The target is an HTH marR-type domain-containing protein from bacteria.

Target sequence: MHSPKRKLFLDLVRAIFRVNGLLLADGDRMAERAGLTSARWKVIGIVALTSAGVTVPGIARALGQSRQAVQRITDVMQIDGLVRYEINPRHKRSSLVQLTDHGQQVYNELRAVQDPWAIGHTEDTSVEELESALRLMQRLINRME

Starting minibinder sequence: MSEEEREIIKALKAAIVAVSKRIKELEAELSRVESSGGGISDIEKKHRIADISSEIDKAKQKLRQLKMLLLISQ

Backbone model:
């Protein structure tokens, strides 16, 4: 005997994986148009969320990537003048990654590409629908963490 | 199990094999770039290593997703 709720949940899980793949593909295209790899785009976005900076382990958790891979990406981004490392006064072993003025400029240009993308995908979606979906996603995240 | 479900499982197993092979290929390419002694600058080498490392992590995430999809389909 099959539960309708269990079937719907498994369908939702499959939809989540499919949407995630499509979102990553869109992100790759947007980053490519800006002359960045998708990885650098995502790092810029994470670092831009806070003026205090973000540690490499913090970026790795946010991206679901290894600390080693993220360290390699941020090192290259420092060489390219997009980020800088600052001493973390609270945790001497963990440098803070911050955007340079150039990194901030690149972030602003990326937002100009991202905003039309978001508008296009939500043209026929209400704020109420988005809020409801977000509440469900947050509940699932809280249960799984 | 329906015919459609059997075809989905077959496709997932094939995708897992293909992604696993791609990971091994990317890891071999990373090793070659890391061990190269000349032909590219140190900065160019660092860029390639970072890009390949990112591709490996993306492929590993895809593999985990495919394995989870296979698990819930059985």

All structures and outcomes described here are computational predictions, and none has been measured in the laboratory.

The first variant changes binder lysine 58 to glutamate, removing a salt bridge between helix 2 and target Asp28. The predicted effect is positive, and this design becomes the parent sequence. Glu58 forms a salt bridge with target Lys42 and a hydrogen bond with Ser38, suggesting that a negative charge suits this site better.

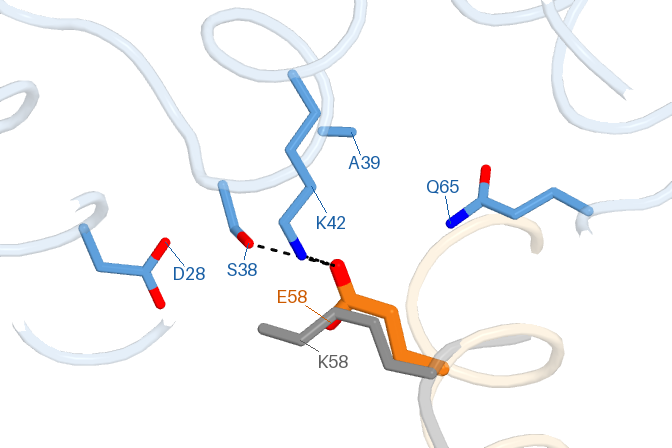
Lysine 58 (gray, old) to glutamate (orange, new), with target residues including Asp28, Ser38 and Lys42 in blue. Here and below, any dashes link polar atoms that lie close in one sampled model; only those that persist from model to model count as bonds in the text.

Next, glutamate 34 and alanine 50 each change to tryptophan, and lysine 46 to valine. Glu34, on helix 1, pairs with target Arg72; Lys46 grazes target Val76 and Ile79; Ala50 rests against target Arg72, Ile73 and Val76. The modelled interface deteriorates sharply, and the binder cannot be placed reliably. Crowding at position 50 is plausible, although the changes are not separated.

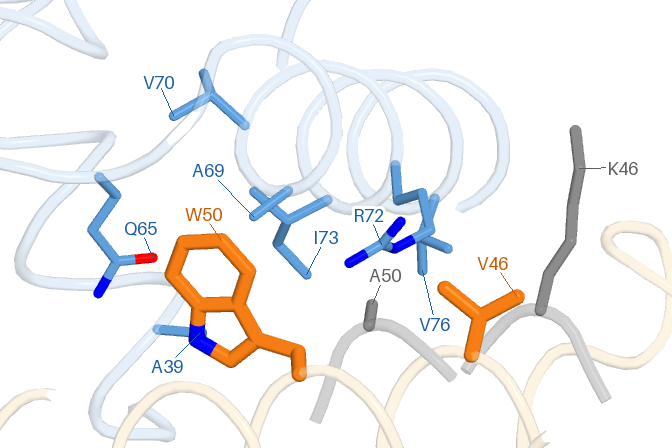
Alanine 50 to tryptophan and lysine 46 to valine, near target Arg72, Ile73 and Val76.

Changing glutamine 61 to leucine replaces a side chain that hydrogen-bonds to the backbone of target Leu63 and Gly64. The predicted effect is neutral, so the parent sequence stays. Leucine only brushes these residues, which implies that the lost bonds contribute little.

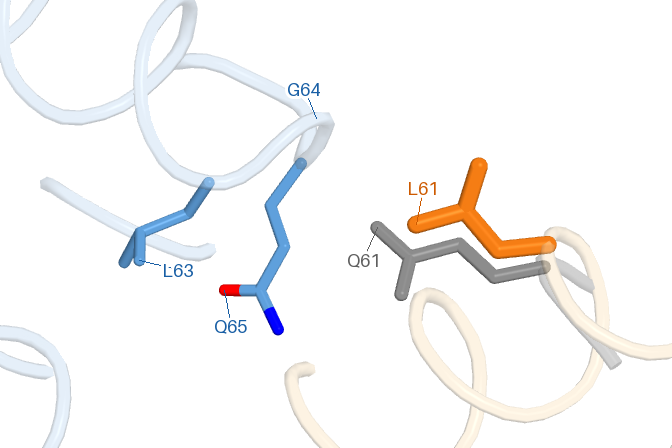
Glutamine 61 to leucine, beside target Leu63 and Gly64.

Binder aspartate 57, which contacts target Gln65 and hydrogen-bonds to Ser66, then changes to leucine. This variant is a poorer predicted binder, with no dependable binding geometry. A branched hydrocarbon may fit badly against this polar stretch of the target.

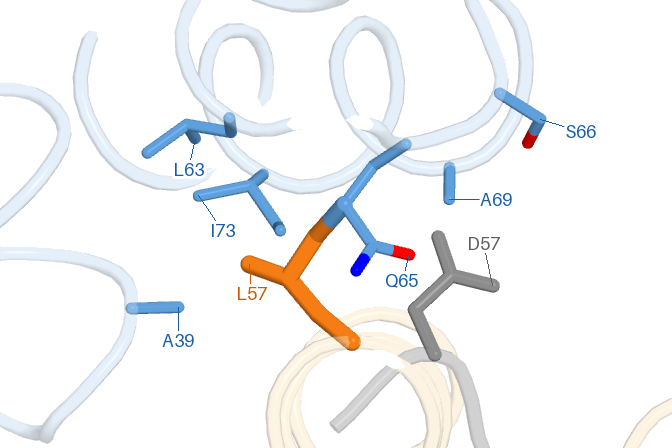
Aspartate 57 to leucine, near target Gln65, Ser66 and Ala69.

Another variant combines isoleucine 49 to tryptophan, alanine 50 to glutamate and isoleucine 72 to glutamate. Ile49 and Ala50 meet the target helix bearing Arg72, while binder Ile72 touches target Leu10, Val13 and Arg14. The modelled interaction gets much weaker. No reliable complex emerges, but placing charges against two largely nonpolar patches is a likely cost.

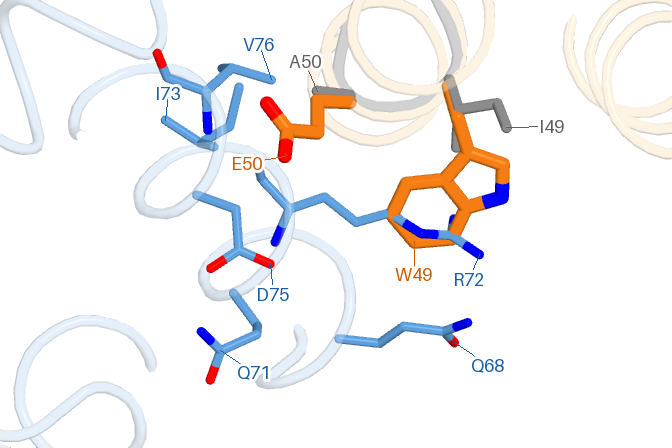
Alanine 50 to glutamate and isoleucine 49 to tryptophan, overlaid on the earlier pose near target Arg72, Ile73 and Val76.

Isoleucine 49 to phenylalanine and alanine 50 to glutamine again alter the residues lying against target Arg72, Ile73 and Val76. The predicted effect is negative, and the binder's placement is uncertain. Every enlargement of Ala50 so far accompanies a loss, hinting at limited space, though none is tested alone.

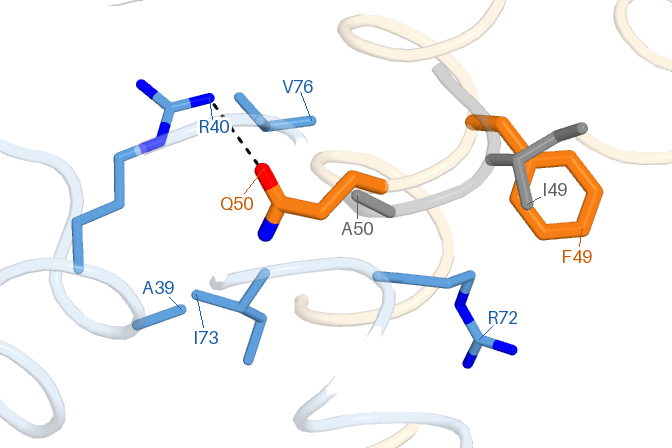
Alanine 50 to glutamine and isoleucine 49 to phenylalanine, with target Arg72, Ile73 and Val76.

Glutamine 61 to threonine shortens the side chain that reaches the backbone of target Leu63 and Gly64. The modelled interaction is about as strong as before, and glutamine is retained. Threonine bonds only to Gly64, again suggesting a tolerant position.

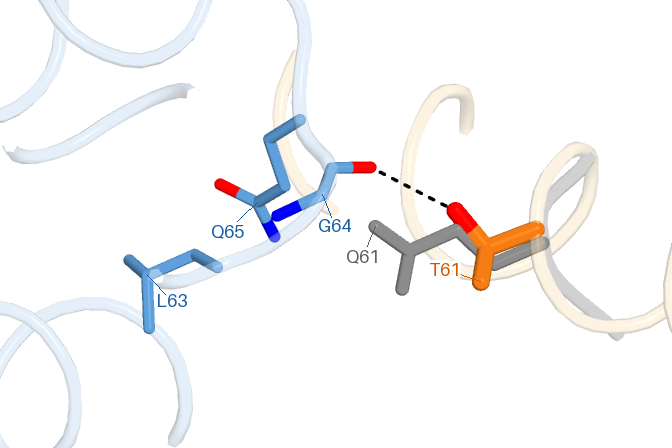
Glutamine 61 to threonine, beside target Leu63 and Gly64.

Binder arginine 64, in marginal contact with target Gly64, changes to glutamine. The predicted effect is negligible, and the change is not kept. Glutamine makes no persistent contact, so this position appears peripheral.

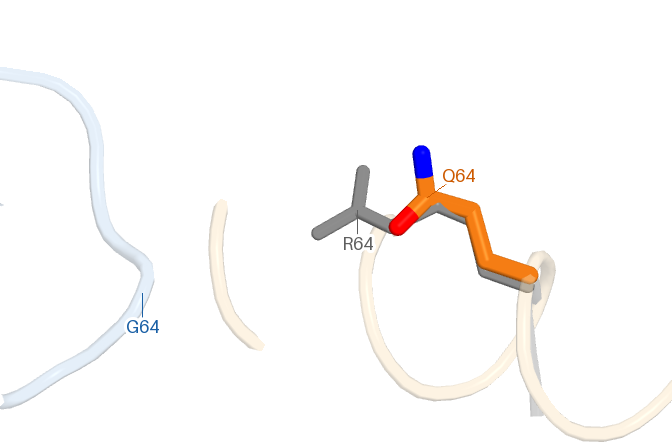
Arginine 64 to glutamine, near target Gly64.

The next variant changes lysine 10 to alanine and serine 54 to tryptophan. Lys10, on helix 1, has no stable target contact, whereas Ser54, on helix 2, touches target Ile73. The modelled interface improves, and both changes enter the parent sequence. Trp54 reaches target Ala39, Lys42, Val43, Leu63, Gln65, Val70 and Ile73. Its broad ring probably fills a mostly hydrophobic pocket, though this variant does not isolate its effect.

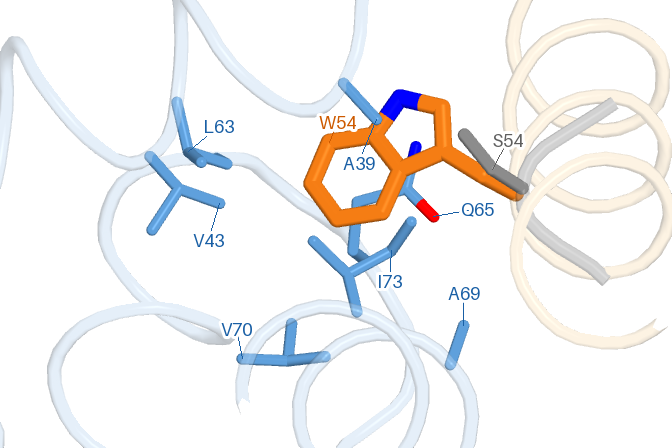
Serine 54 to tryptophan, among target Ala39, Val43, Leu63, Val70 and Ile73.

Tryptophan 54 to threonine changes only the occupant of that pocket. The modelled interaction gets weaker. Threonine touches just Ala39 and Ile73 of the target, supporting the inference that filling the pocket matters.

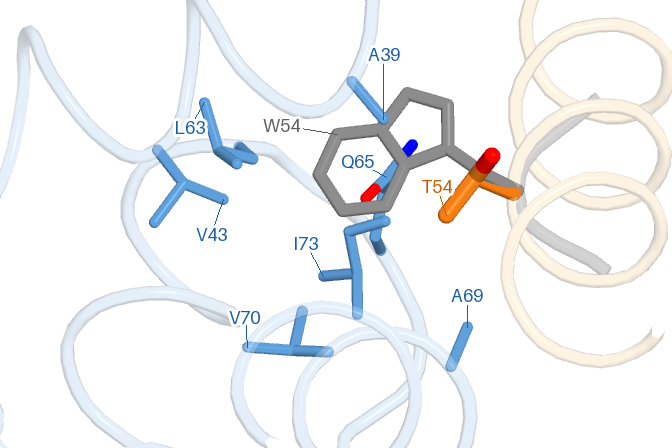
Tryptophan 54 to threonine, among target Ala39, Val43, Leu63 and Ile73.

Histidine 47 to tryptophan is paired with isoleucine 72 to aspartate. His47 lies against target Val76 and hydrogen-bonds to Asp80, while Ile72 meets target Leu10 and Arg14. The result is a far poorer predicted binder. Trp47 keeps only the Val76 contact, Asp72 disengages, and binder Glu34 and Ile49 lose target Arg72. Losing either the histidine's hydrogen bond or the isoleucine's nonpolar contact could be responsible.

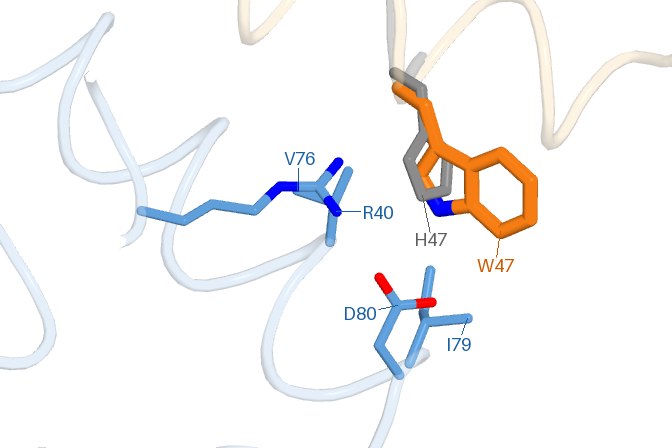
Histidine 47 to tryptophan, near target Val76, Ile79 and Asp80.

Glutamate 5 to glutamine, tryptophan 54 to serine and methionine 68 to phenylalanine come together. Glu5 has no lasting target contact, Trp54 fills the pocket, and Met68 rests on target Phe17. The modelled interface deteriorates. Phe68 still meets Phe17, while Ser54 touches target Ile73 and hydrogen-bonds to target Gln65. The vacated pocket is the likeliest cause.

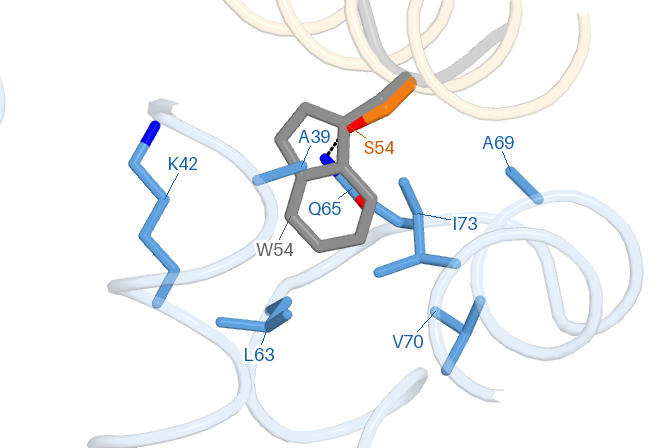
Tryptophan 54 to serine, with target Leu63, Gln65, Val70 and Ile73.

A further variant changes binder aspartate 51 to tyrosine, glutamine 65 to isoleucine and leucine 69 to isoleucine. Asp51 forms a salt bridge with target Arg40; the other two contact target Phe17, with Leu69 also reaching Arg14. Together, their predicted effect is negative. Tyr51 hydrogen-bonds to Arg40 and touches target Thr37, Ala39 and Ile73, while both isoleucines meet only Phe17. The added contacts may not repay the lost charge pair and Arg14 contact.

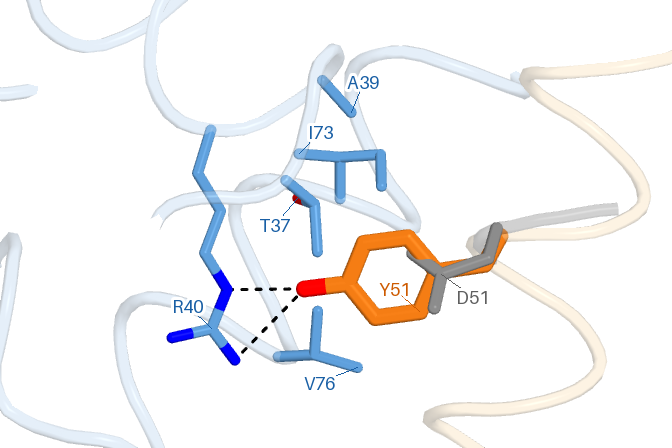
Aspartate 51 to tyrosine, near target Thr37, Ala39, Arg40 and Ile73.

Glutamate 7 to arginine, aspartate 57 to glycine and serine 73 to threonine follow. Glu7 does not steadily engage the target, Asp57 contacts target Gln65 and Ser66, and Ser73 skims target Arg14. The modelled interaction gets stronger, and all three changes are carried forward. Arg7 and Thr73 add no contacts, and Gly57 gives up the Ser66 bonds. However, the backbone of binder Trp54 gains a hydrogen bond to target Gln65, and binder Gln61 regains one to the backbone of target Leu63. Glycine may let the helix settle against this loop, though its contribution is not isolated.

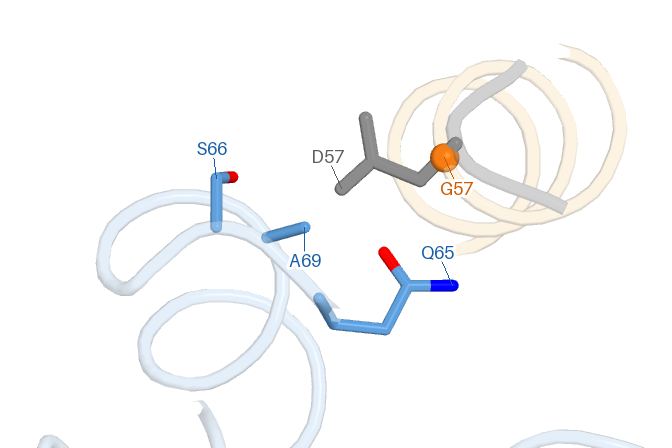
Aspartate 57 to glycine, beside target Gln65, Ser66 and Ala69.

In this new parent sequence, the pocket residue alone changes, from tryptophan 54 to serine. The predicted effect is strongly negative. Serine retains only target Ile73, and binder Gln61 no longer lies against target Gly64. Here the loss is attributable to position 54, probably through reduced hydrophobic burial.

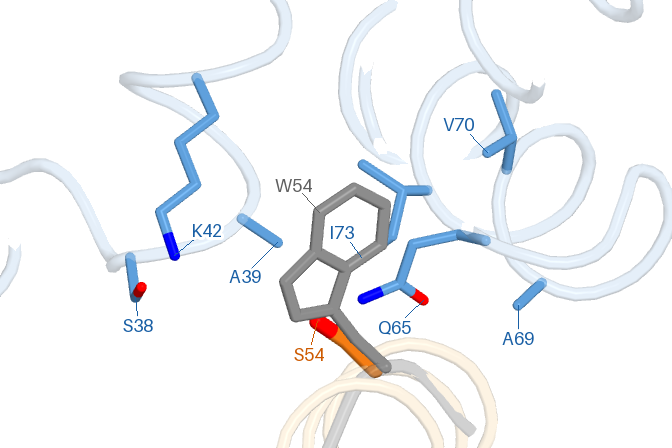
Tryptophan 54 to serine, among target Ala39, Gln65, Val70 and Ile73.

Binder glycine 57 to arginine is combined with glutamine 65 to phenylalanine. The glycine scarcely reaches the target's own Gln65, and the binder's glutamine leans on target Phe17. The modelled interface deteriorates greatly. Arg57 engages target Gln65 and Ser66, and Phe65 keeps Phe17, but binder Glu34 and Ile49 lose target Arg72, and Ala50 loses target Val76. Added bulk may lever the binder away from that helix.

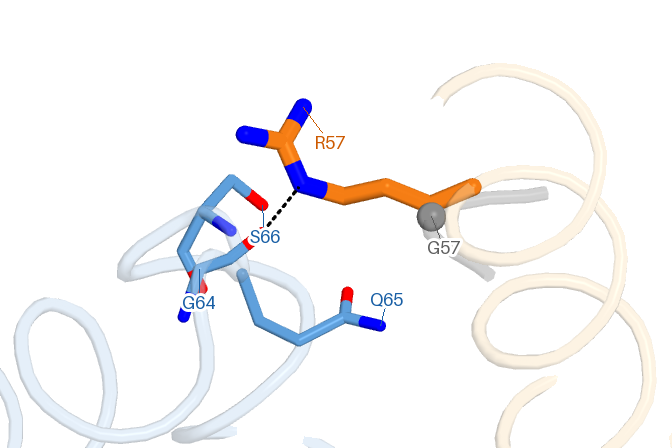
Glycine 57 to arginine, beside target Gly64, Gln65 and Ser66.

Leucine 30 to tryptophan enlarges a helix 1 residue at the fringe of target Arg72. The variant is a comparable predicted binder and is not adopted. Trp30 remains marginal, while binder Glu34 and Ser53 lose their polar links to Arg72, and Ile72 its backbone bond to target Arg14. The contacts do not explain why these losses cost so little.

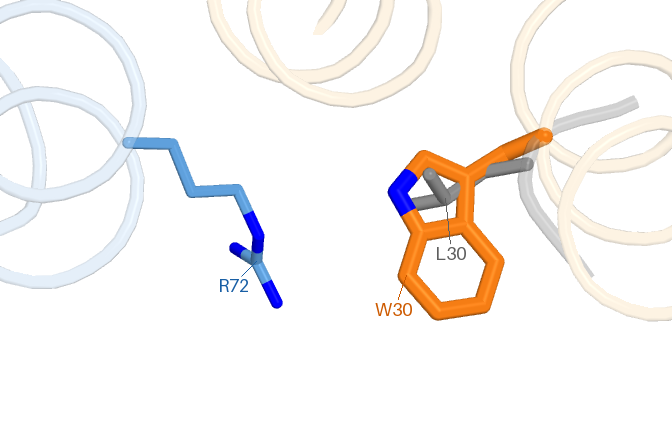
Leucine 30 to tryptophan, near target Arg72.

The best design, a far better predicted binder than the start, carries Arg7, Ala10, Trp54, Gly57, Glu58 and Thr73, and its interface is modelled with confidence.

Final sequence: MSEEERRIIAALKAAIVAVSKRIKELEAELSRVESSGGGISDIEKKHRIADISWEIGEAKQKLRQLKMLLLITQ

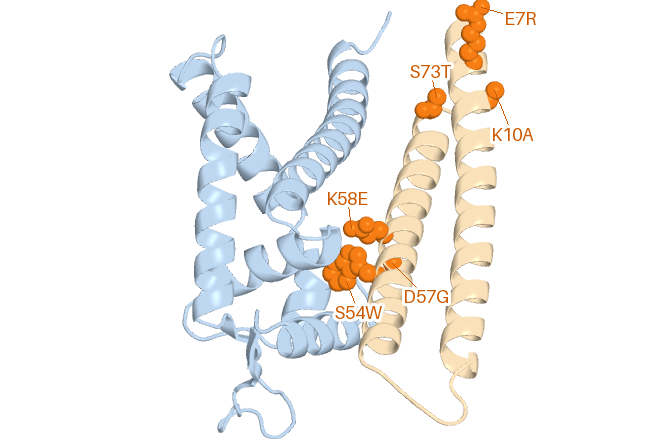
The final complex, with the target pale blue, the binder pale orange and side chains that differ from the start as orange spheres.

Against this target, the predictions favor an interface carried by helix 2. The best-supported features are tryptophan at binder position 54, in the pocket lined by target Ala39, Val43, Leu63, Val70 and Ile73, and glutamate at 58, facing target Lys42. Small residues appear preferable at 50 and 57, although that evidence comes mostly from combined changes.

Around this core, binder Glu34 and Asp51 supply negative charges for target Arg72 and Arg40, and binder His47 offers a hydrogen bond to target Asp80. Nonpolar Met68, Leu69 and Ile72 on the binder cover the target patch of Val13, Arg14 and Phe17. Binder positions 30, 61 and 64 tolerate the substitutions tried, without gain. The predictions disfavor shrinking Trp54 and, less certainly, adding bulk at 50 or 57 or placing an acidic residue at 72.